An arginine on a lysine-rich helix sits in the middle of this site, on a BolA family transcriptional regulator from an unclassified Candidatus Pelagibacter. The binder is an antibody Fv. All structures and binding outcomes here are predictions, with no affinity measurements behind them.

Target: MKLEDNIKLKLEKNFSISNIKVVNNSKYHSNHKDSPNNNNSHFLIKIQNRSLSKENKLLVHRQIYSILKDEMKIIHALEIQISE

Starting Fv: VH: EVQLQESGPSLVKPSQTLSLTCSVTGDFVTSDFWSWIRKFPGNKLEYMGYIFDEDETYYHPSLKSRISITRDTSKNQYYLQLNSVTTEDTATYYCASEFSLVWGAGTTVTVSS VL: DIVLTQSPATLSVTPGDSVSLSCRASQSVGDYFHWYQQKSHESPRLLIKYTDDLESGIPSRFSGSGSGTDFTLSINSVETEDFGMYFCQQFFTEVTTFGGGTKLEIK

The predicted pose of the binder on its target:
Amino acid sequence: MKLEDNIKLKLEKNFSISNIKVVNNSKYHSNHKDSPNNNNSHFLIKIQNRSLSKENKLLVHRQIYSILKDEMKIIHALEIQISE
Amino acid sequence: EVQLQESGPSLVKPSQTLSLTCSVTGDFVTSDFWSWIRKFPGNKLEYMGYIFDEDETYYHPSLKSRISITRDTSKNQYYLQLNSVTTEDTATYYCASEFSLVWGAGTTVTVSS
Amino acid sequence: DIVLTQSPATLSVTPGDSVSLSCRASQSVGDYFHWYQQKSHESPRLLIKYTDDLESGIPSRFSGSGSGTDFTLSINSVETEDFGMYFCQQFFTEVTTFGGGTKLEIK
């Protein structure tokens, strides 16, 4: 299972009603100075959820990083976008 | 790897504004939260606030009337302004990232007449 | 604000001893809890993330445990480089707070 698929499944389990897209952007960052893994280094998470979009952004980000704490051992950079 | 470096004056007079700069270098993600933390004499740490994205900020309630955190994305810098300082604002000031979990080296500011 | 109370304030040990540092929160913070080391004239160094997750590059003699309100940092067989200050941090609320620190010093 690709890492992006595992990330999506973990987030869907924890946010049960969210429309979640996980994009592996690692190929666009393969020449970055500190990129440790060209295939699994940079990810974008897009969450469409009206309730979450109104929550405190820092606390939602903390929740997502907690859910993904094991995956973050592999991932160098994570961007999170939450929308209505 | 992200790196953070504080800069600014080491001595500020009471009632003046303390202004510090945090320079961000290295490989970083734009969705991080950029914070200021200070350590008082006696080793007490205080979280001061953060800036996220363009202009979304949070300030500790005890500082809210006199603190401002801003950023300049073109320079990869963010800034602390603390108005009307007193000797109780003497501390080592750190900039830090919430999710890259990196701290700057710290800069010591003394507030004294 | 959530108050973190670290104990003891000072811990004097001989290298090779094993020690435990305590941090107690005034309300539950789940596992939203970090441990830092800070040596003189240096920035804080992250040791343990999310209660028990050892940061990359930190020696395995460091470990974290606990949950909710009671948290422990353990150092198995203290080495001379381990002397310094240790801080706990909760980030359960937007107003993140830190403990007062435990000084680990040579006996």

Numbering runs sequentially along each chain. Binder residues are labelled VH or VL, and unlabelled residues are the target's. The baseline is the best design so far.

## Design 1

The starting Fv has no reliable pose, so VH Y50F, VL D31Y and VL F91P replace residues with unknown contacts. The combination underperforms in silico. It cannot be placed confidently either, leaving no structural explanation, and the start remains the baseline.

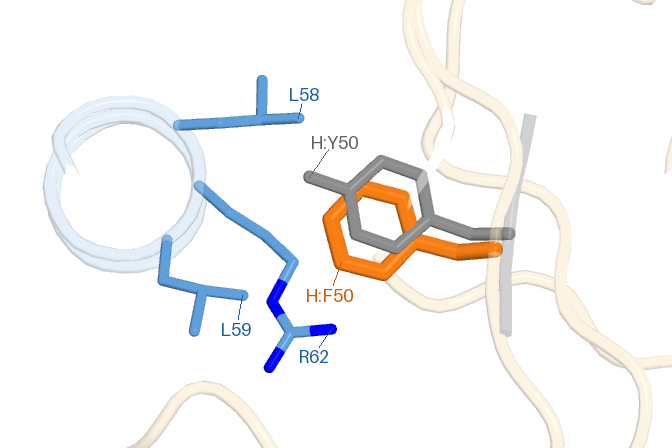
VH Y50F near target L58, L59 and R62, with the old binder overlaid on the new pose (old side chain gray, new orange, target blue). Each close-up shows one of several predicted models, with close polar atoms joined by dashes; only those that persist from model to model count as bonds in the text.

## Design 2

VH F99M changes a CDR-H3 residue, again with no known contacts. It is a far better predicted binder and becomes the baseline. A definite pose emerges, with the methionine against H61 and Y65. A flexible hydrophobic chain probably fits these rings better than a rigid phenyl does.

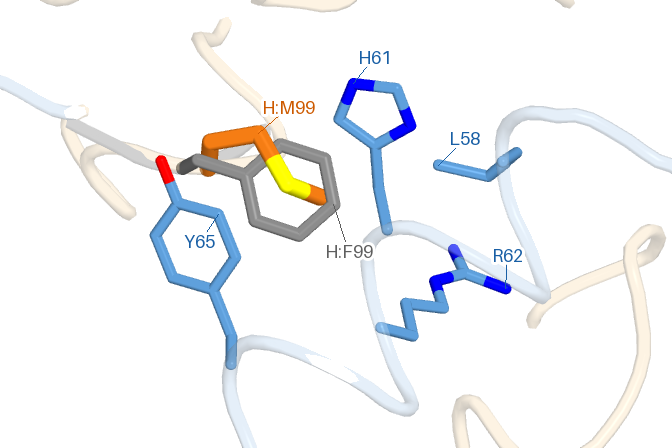
VH F99M with target L58, H61, R62 and Y65.

## Design 3

VL Y32F removes the hydroxyl from a CDR-L1 tyrosine resting on R62 and S66. This is computed to be strongly unfavorable. The pose becomes uncertain, suggesting that the hydroxyl matters in these polar surroundings, although no specific hydrogen bond accounts for it.

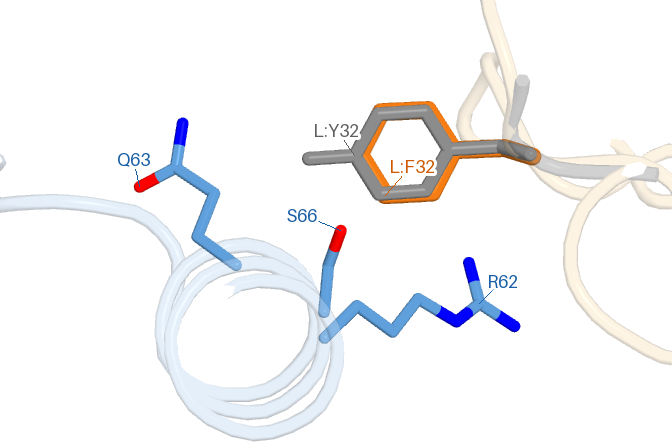
VL Y32F overlaid on the earlier pose, with target R62, Q63 and S66.

## Design 4

VL F91V shrinks a CDR-L3 residue that lies against R62 and hydrogen-bonds to it through the backbone. It outperforms the baseline in silico and is kept. Valine preserves both interactions, while VL Y50 gains packing with Y65 and a hydrogen bond to the R62 backbone. Less bulk may let VL settle against the helix.

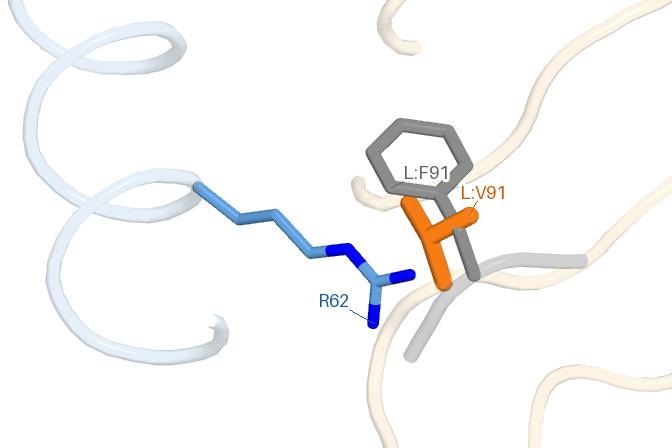
VL F91V beside target R62.

## Design 5

VL Y32H puts an imidazole in place of the tyrosine, which now contacts R62, Q63 and S66. The result is a much poorer predicted binder, with no dependable pose. Since neither phenylalanine nor histidine substitutes, the position seems to need tyrosine's size and polar tip together.

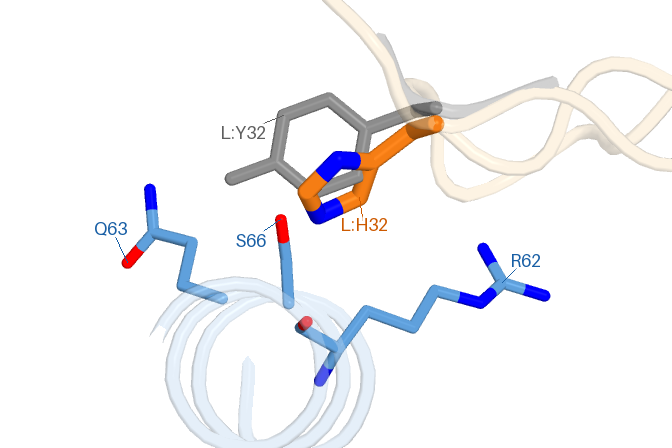
VL Y32H overlaid on the earlier pose, with target R62, Q63 and S66.

## Design 6

VH F52D and VH E54Y in CDR-H2 accompany VL F92Y. Beforehand, VH F52 leans on K57, VH E54 has no stable contact, and VL F92 grazes L59. The set is computed to be favorable and carries forward.

VH Y54 takes over the packing on K57, plausibly against the lysine's aliphatic stem, while the other new residues only brush the target. VH T30 and VH S31 gain hydrogen bonds to the L78 backbone. VH Y50 replaces VL E94 in bonding to N56, and VH E56 loses its K57 salt bridge. No single mutation can take the credit.

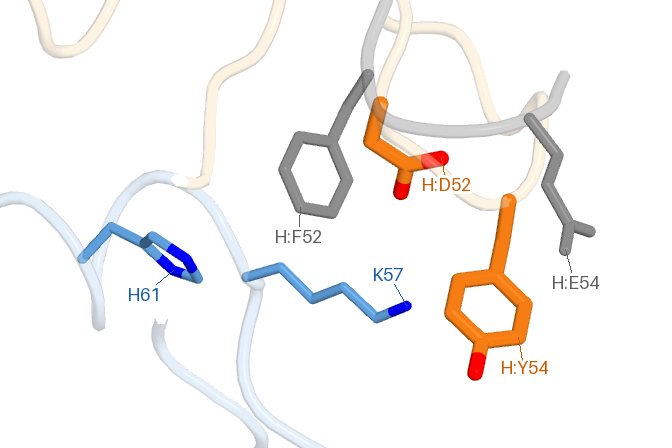
VH F52D and VH E54Y with target K57 and H61.

## Design 7

VL D53E lengthens a CDR-L2 acid that just reaches K69 and K73. It underperforms in silico. The glutamate lies against K69 without forming a salt bridge, and VH T30 loses its bond to L78, perhaps because the whole Fv shifts.

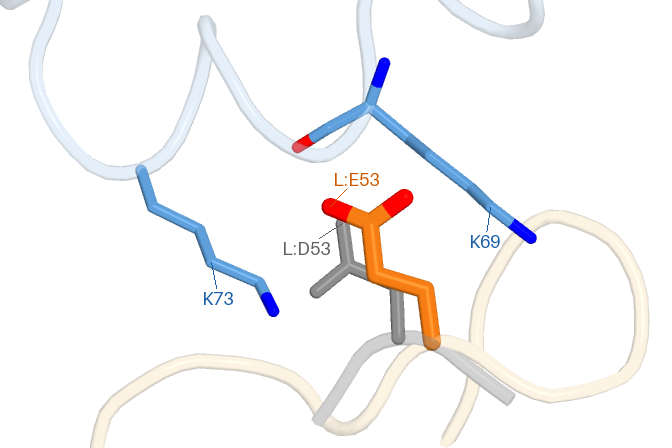
VL D53E with target K69 and K73.

## Design 8

VL D53E returns with VH S31H, VH F33Y and VH Y58H. In the baseline, VH S31 bonds to the L78 and I80 backbone, VH F33 covers K57, L58 and H61, and VH Y58 skims N56. Predicted binding is far poorer.

VH H31 makes no lasting contact, VH Y33 loses H61, and VH T30 releases L78. Detaching CDR-H1 from the target strand likely outweighs a new salt bridge between VH D52 and K57.

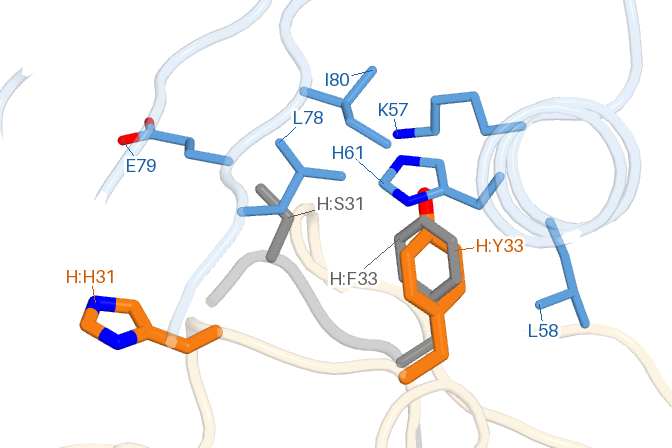
VH F33Y and VH S31H with target K57, L58, H61 and L78 to I80.

## Design 9

This design combines VH Y58P, VH E98D and VL T93V. VH E98 in CDR-H3 contacts L58 and salt-bridges R62, VL T93 bonds to R62 through its backbone, and VH Y58 is marginal. The variant underperforms badly in silico.

VL V93 keeps the backbone bond, but VH D98 loses the salt bridge, apparently being too short. The proline may also distort CDR-H2, whose bonds from VH Y50 to N56 and VH D53 to K57 disappear.

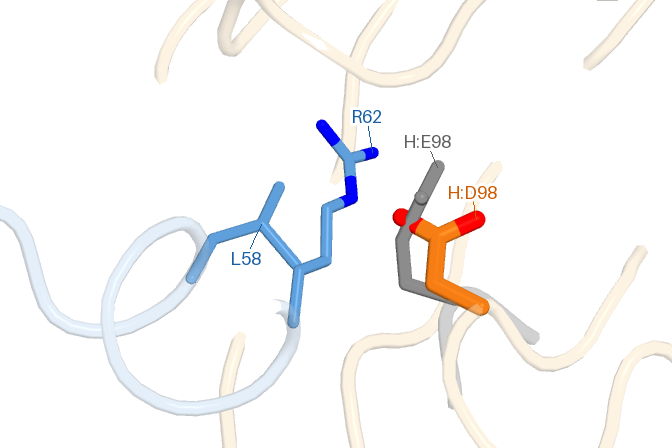
VH E98D with target L58 and R62.

## Design 10

The mutations are VH D27E, VH S31N, VL D52N and VL D53P. VH S31 holds the strand and VL D52 pairs with K69, while the other aspartates make only glancing contacts. Together they give a poorer predicted binder.

Both new VH residues lack stable contacts, and the VL D52 salt bridge is gone. Added packing on K69 from VL P53 and VL Y50 seemingly cannot compensate.

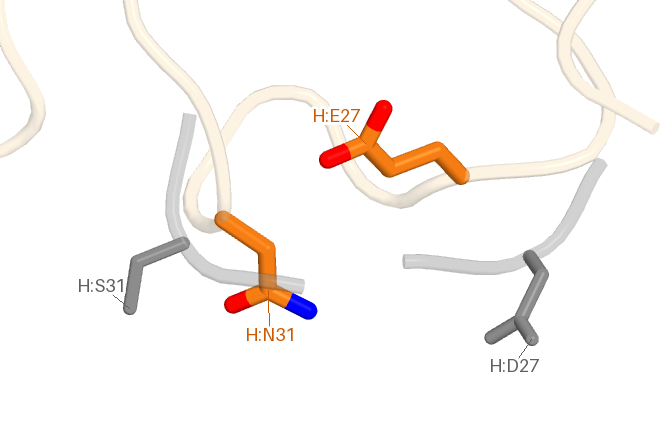
VH S31N and VH D27E, with the old binder overlaid on the new pose and no target residue near enough to draw.

## Design 11

VH V29Y, VH Y58T, VL V29I and VL D31E come together. VH V29 contacts H42 and A77, VL D31 bonds to S66 and pairs with K69, and the others touch little or nothing. This design outperforms in silico and becomes the baseline.

VH Y29 spans target H29, H32 and H42, and VL E31 retains only S66. VH E56 replaces VH D53 as the salt-bridge partner of K57, and VL E94 regains its N56 bond. Aromatic packing among the histidines is a plausible contributor, though it is not isolated.

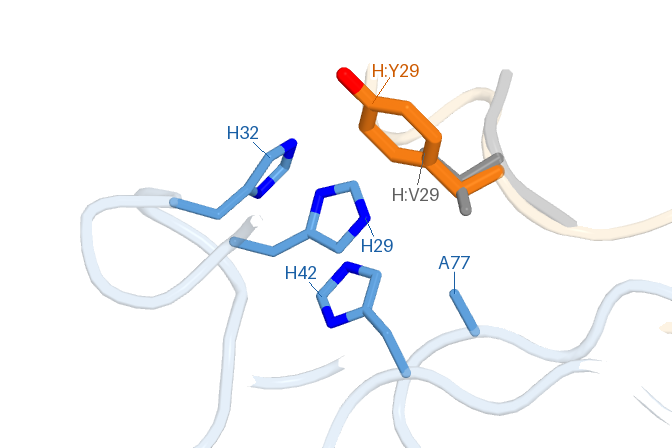
VH V29Y with target H29, H32, H42 and A77.

## Design 12

Next are VH T30N, VH D52W, VL V91W and VL T93I. VH T30 bonds to L78, VH D52 grazes K57, and both VL residues offer backbone bonds to R62. The set is computed to be highly unfavorable.

VH N30 and VH W52 add contacts, but VL W91 loses its bond to R62 and VH S31 its bond to L78. The larger side chains may push those backbones out of position.

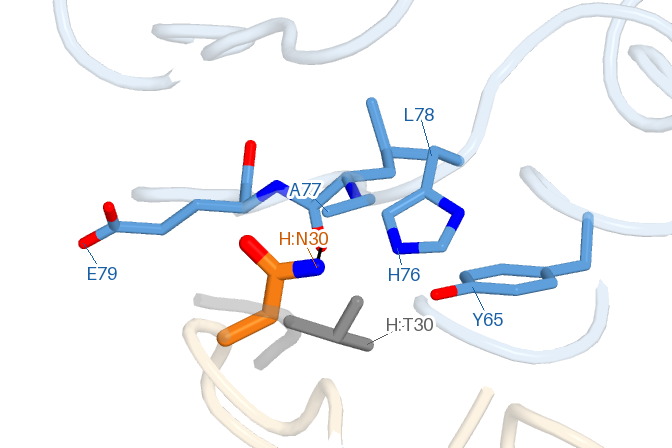
VH T30N with target Y65 and H76 to E79.

## Design 13

VL Y92I replaces a CDR-L3 ring that only brushes L59. Predicted binding is essentially unchanged, so the baseline stays. Isoleucine touches L59 just as lightly, suggesting that the ring contributes little.

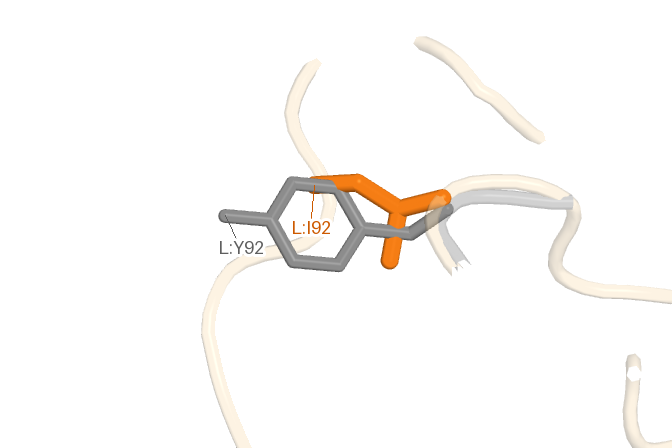
VL Y92I, with no target residue close enough to show.

## Design 14

VH G26R, VL Y92N and VL T96S alter residues that respectively lack a steady contact, skim L59 and skim R62. The design ties in silico and is not adopted. The new side chains remain peripheral. VH F28 gains packing on H76 and A77, possibly offsetting histidine contacts lost by VH D27 and VH Y29.

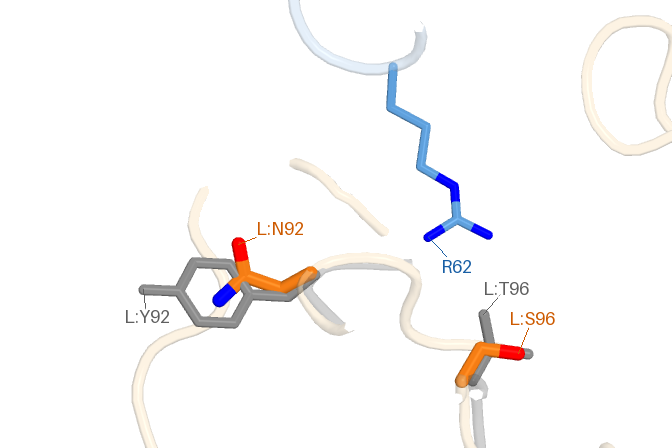
VL Y92N and VL T96S with target R62.

## Design 15

VH S31G, VH Y50F and VL Y32S trim residues that engage, in turn, the L78 to I80 strand, N56 and L58, and R62 and Q63. A far poorer predicted binder results.

The strand hydrogen bonds vanish, VH F50 keeps L58 but has no hydroxyl for N56, and VL S32 loses steady contact. Any of these could contribute, and the last agrees with the other VL Y32 substitutions.

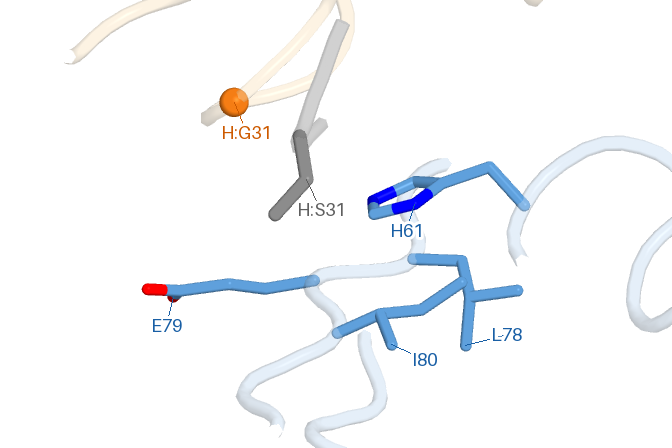
VH S31G with target H61, L78, E79 and I80.

## Design 16

VH E56R reverses the charge of a CDR-H2 residue salt-bridged to K57. The computed effect is roughly neutral, and the baseline stands. The arginine puts a like charge near K57, and VH Y54 loses its packing there. These contacts do not explain the tolerance, but the salt bridge appears dispensable.

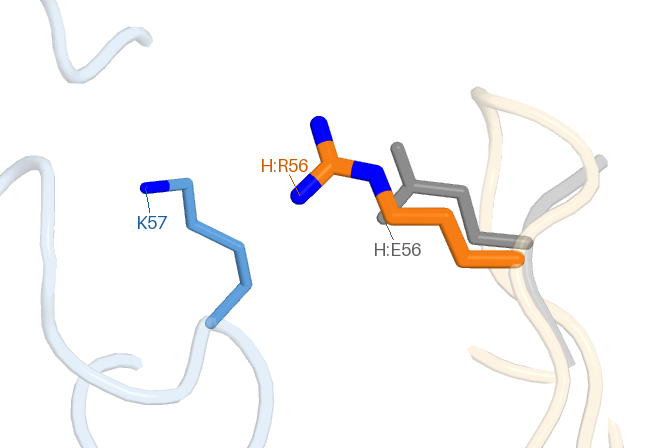
VH E56R beside target K57.

## Design 17

VH F33S and VH M99E replace hydrophobic residues that share H61, while VL E31Y and VL E94Y replace hydrogen-bond partners of S66 and N56. The design underperforms severely in silico. No reliable pose remains, possibly because serine and glutamate cannot reproduce the nonpolar packing on the helix, though the VL mutations may contribute.

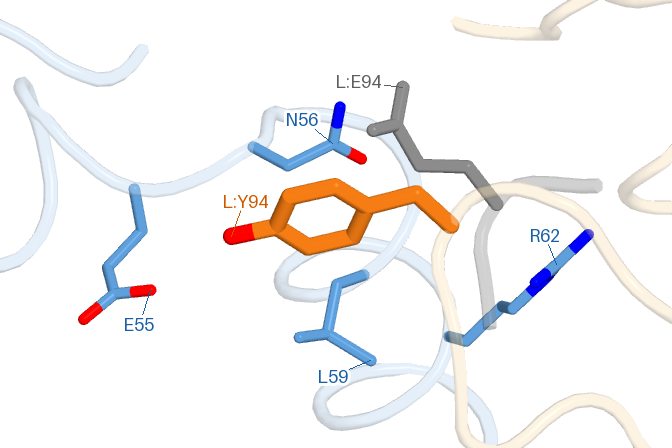
VL E94Y with target E55, N56, L59 and R62.

## What the predictions favor

Design 11 is the best overall, and a far better predicted binder than the start. It carries the mutations from designs 2, 4, 6 and 11.

Sequence: VH: EVQLQESGPSLVKPSQTLSLTCSVTGDFYTSDFWSWIRKFPGNKLEYMGYIDDYDETTYHPSLKSRISITRDTSKNQYYLQLNSVTTEDTATYYCASEMSLVWGAGTTVTVSS VL: DIVLTQSPATLSVTPGDSVSLSCRASQSIGEYFHWYQQKSHESPRLLIKYTDDLESGIPSRFSGSGSGTDFTLSINSVETEDFGMYFCQQVYTEVTTFGGGTKLEIK

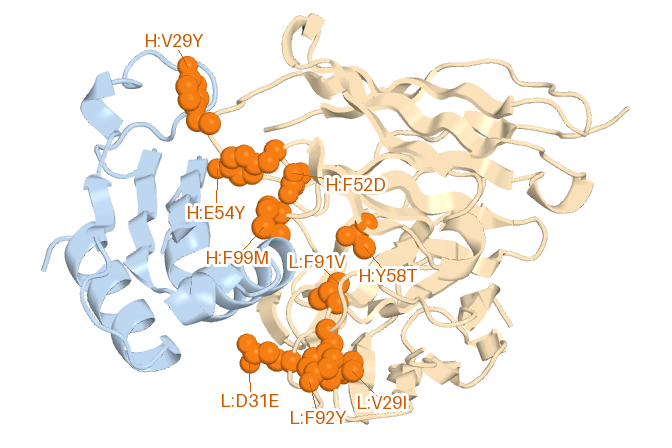
The final complex, with the target pale blue, the binder pale orange and side chains that differ from the start as orange spheres.

The predictions favor surrounding R62 with a long acid at VH 98, a tyrosine at VL 32, and backbone hydrogen bonds from VL 91 and VL 93. Single mutations give the clearest support for that tyrosine, a compact valine at VL 91, and a flexible methionine at VH 99 against H61 and Y65.

Combined mutations suggest keeping serine at VH 31 for the L78 to I80 backbone, phenylalanine at VH 33 on the helix, tyrosine at VH 29 by the histidines, and an acid at VL 52 for K69. VL 92 and VH 56 tolerate change.

The models disfavor replacing VL Y32, lengthening VL D53, adding bulk at VL 91, and trading backbone hydrogen bonds for extra side-chain contact.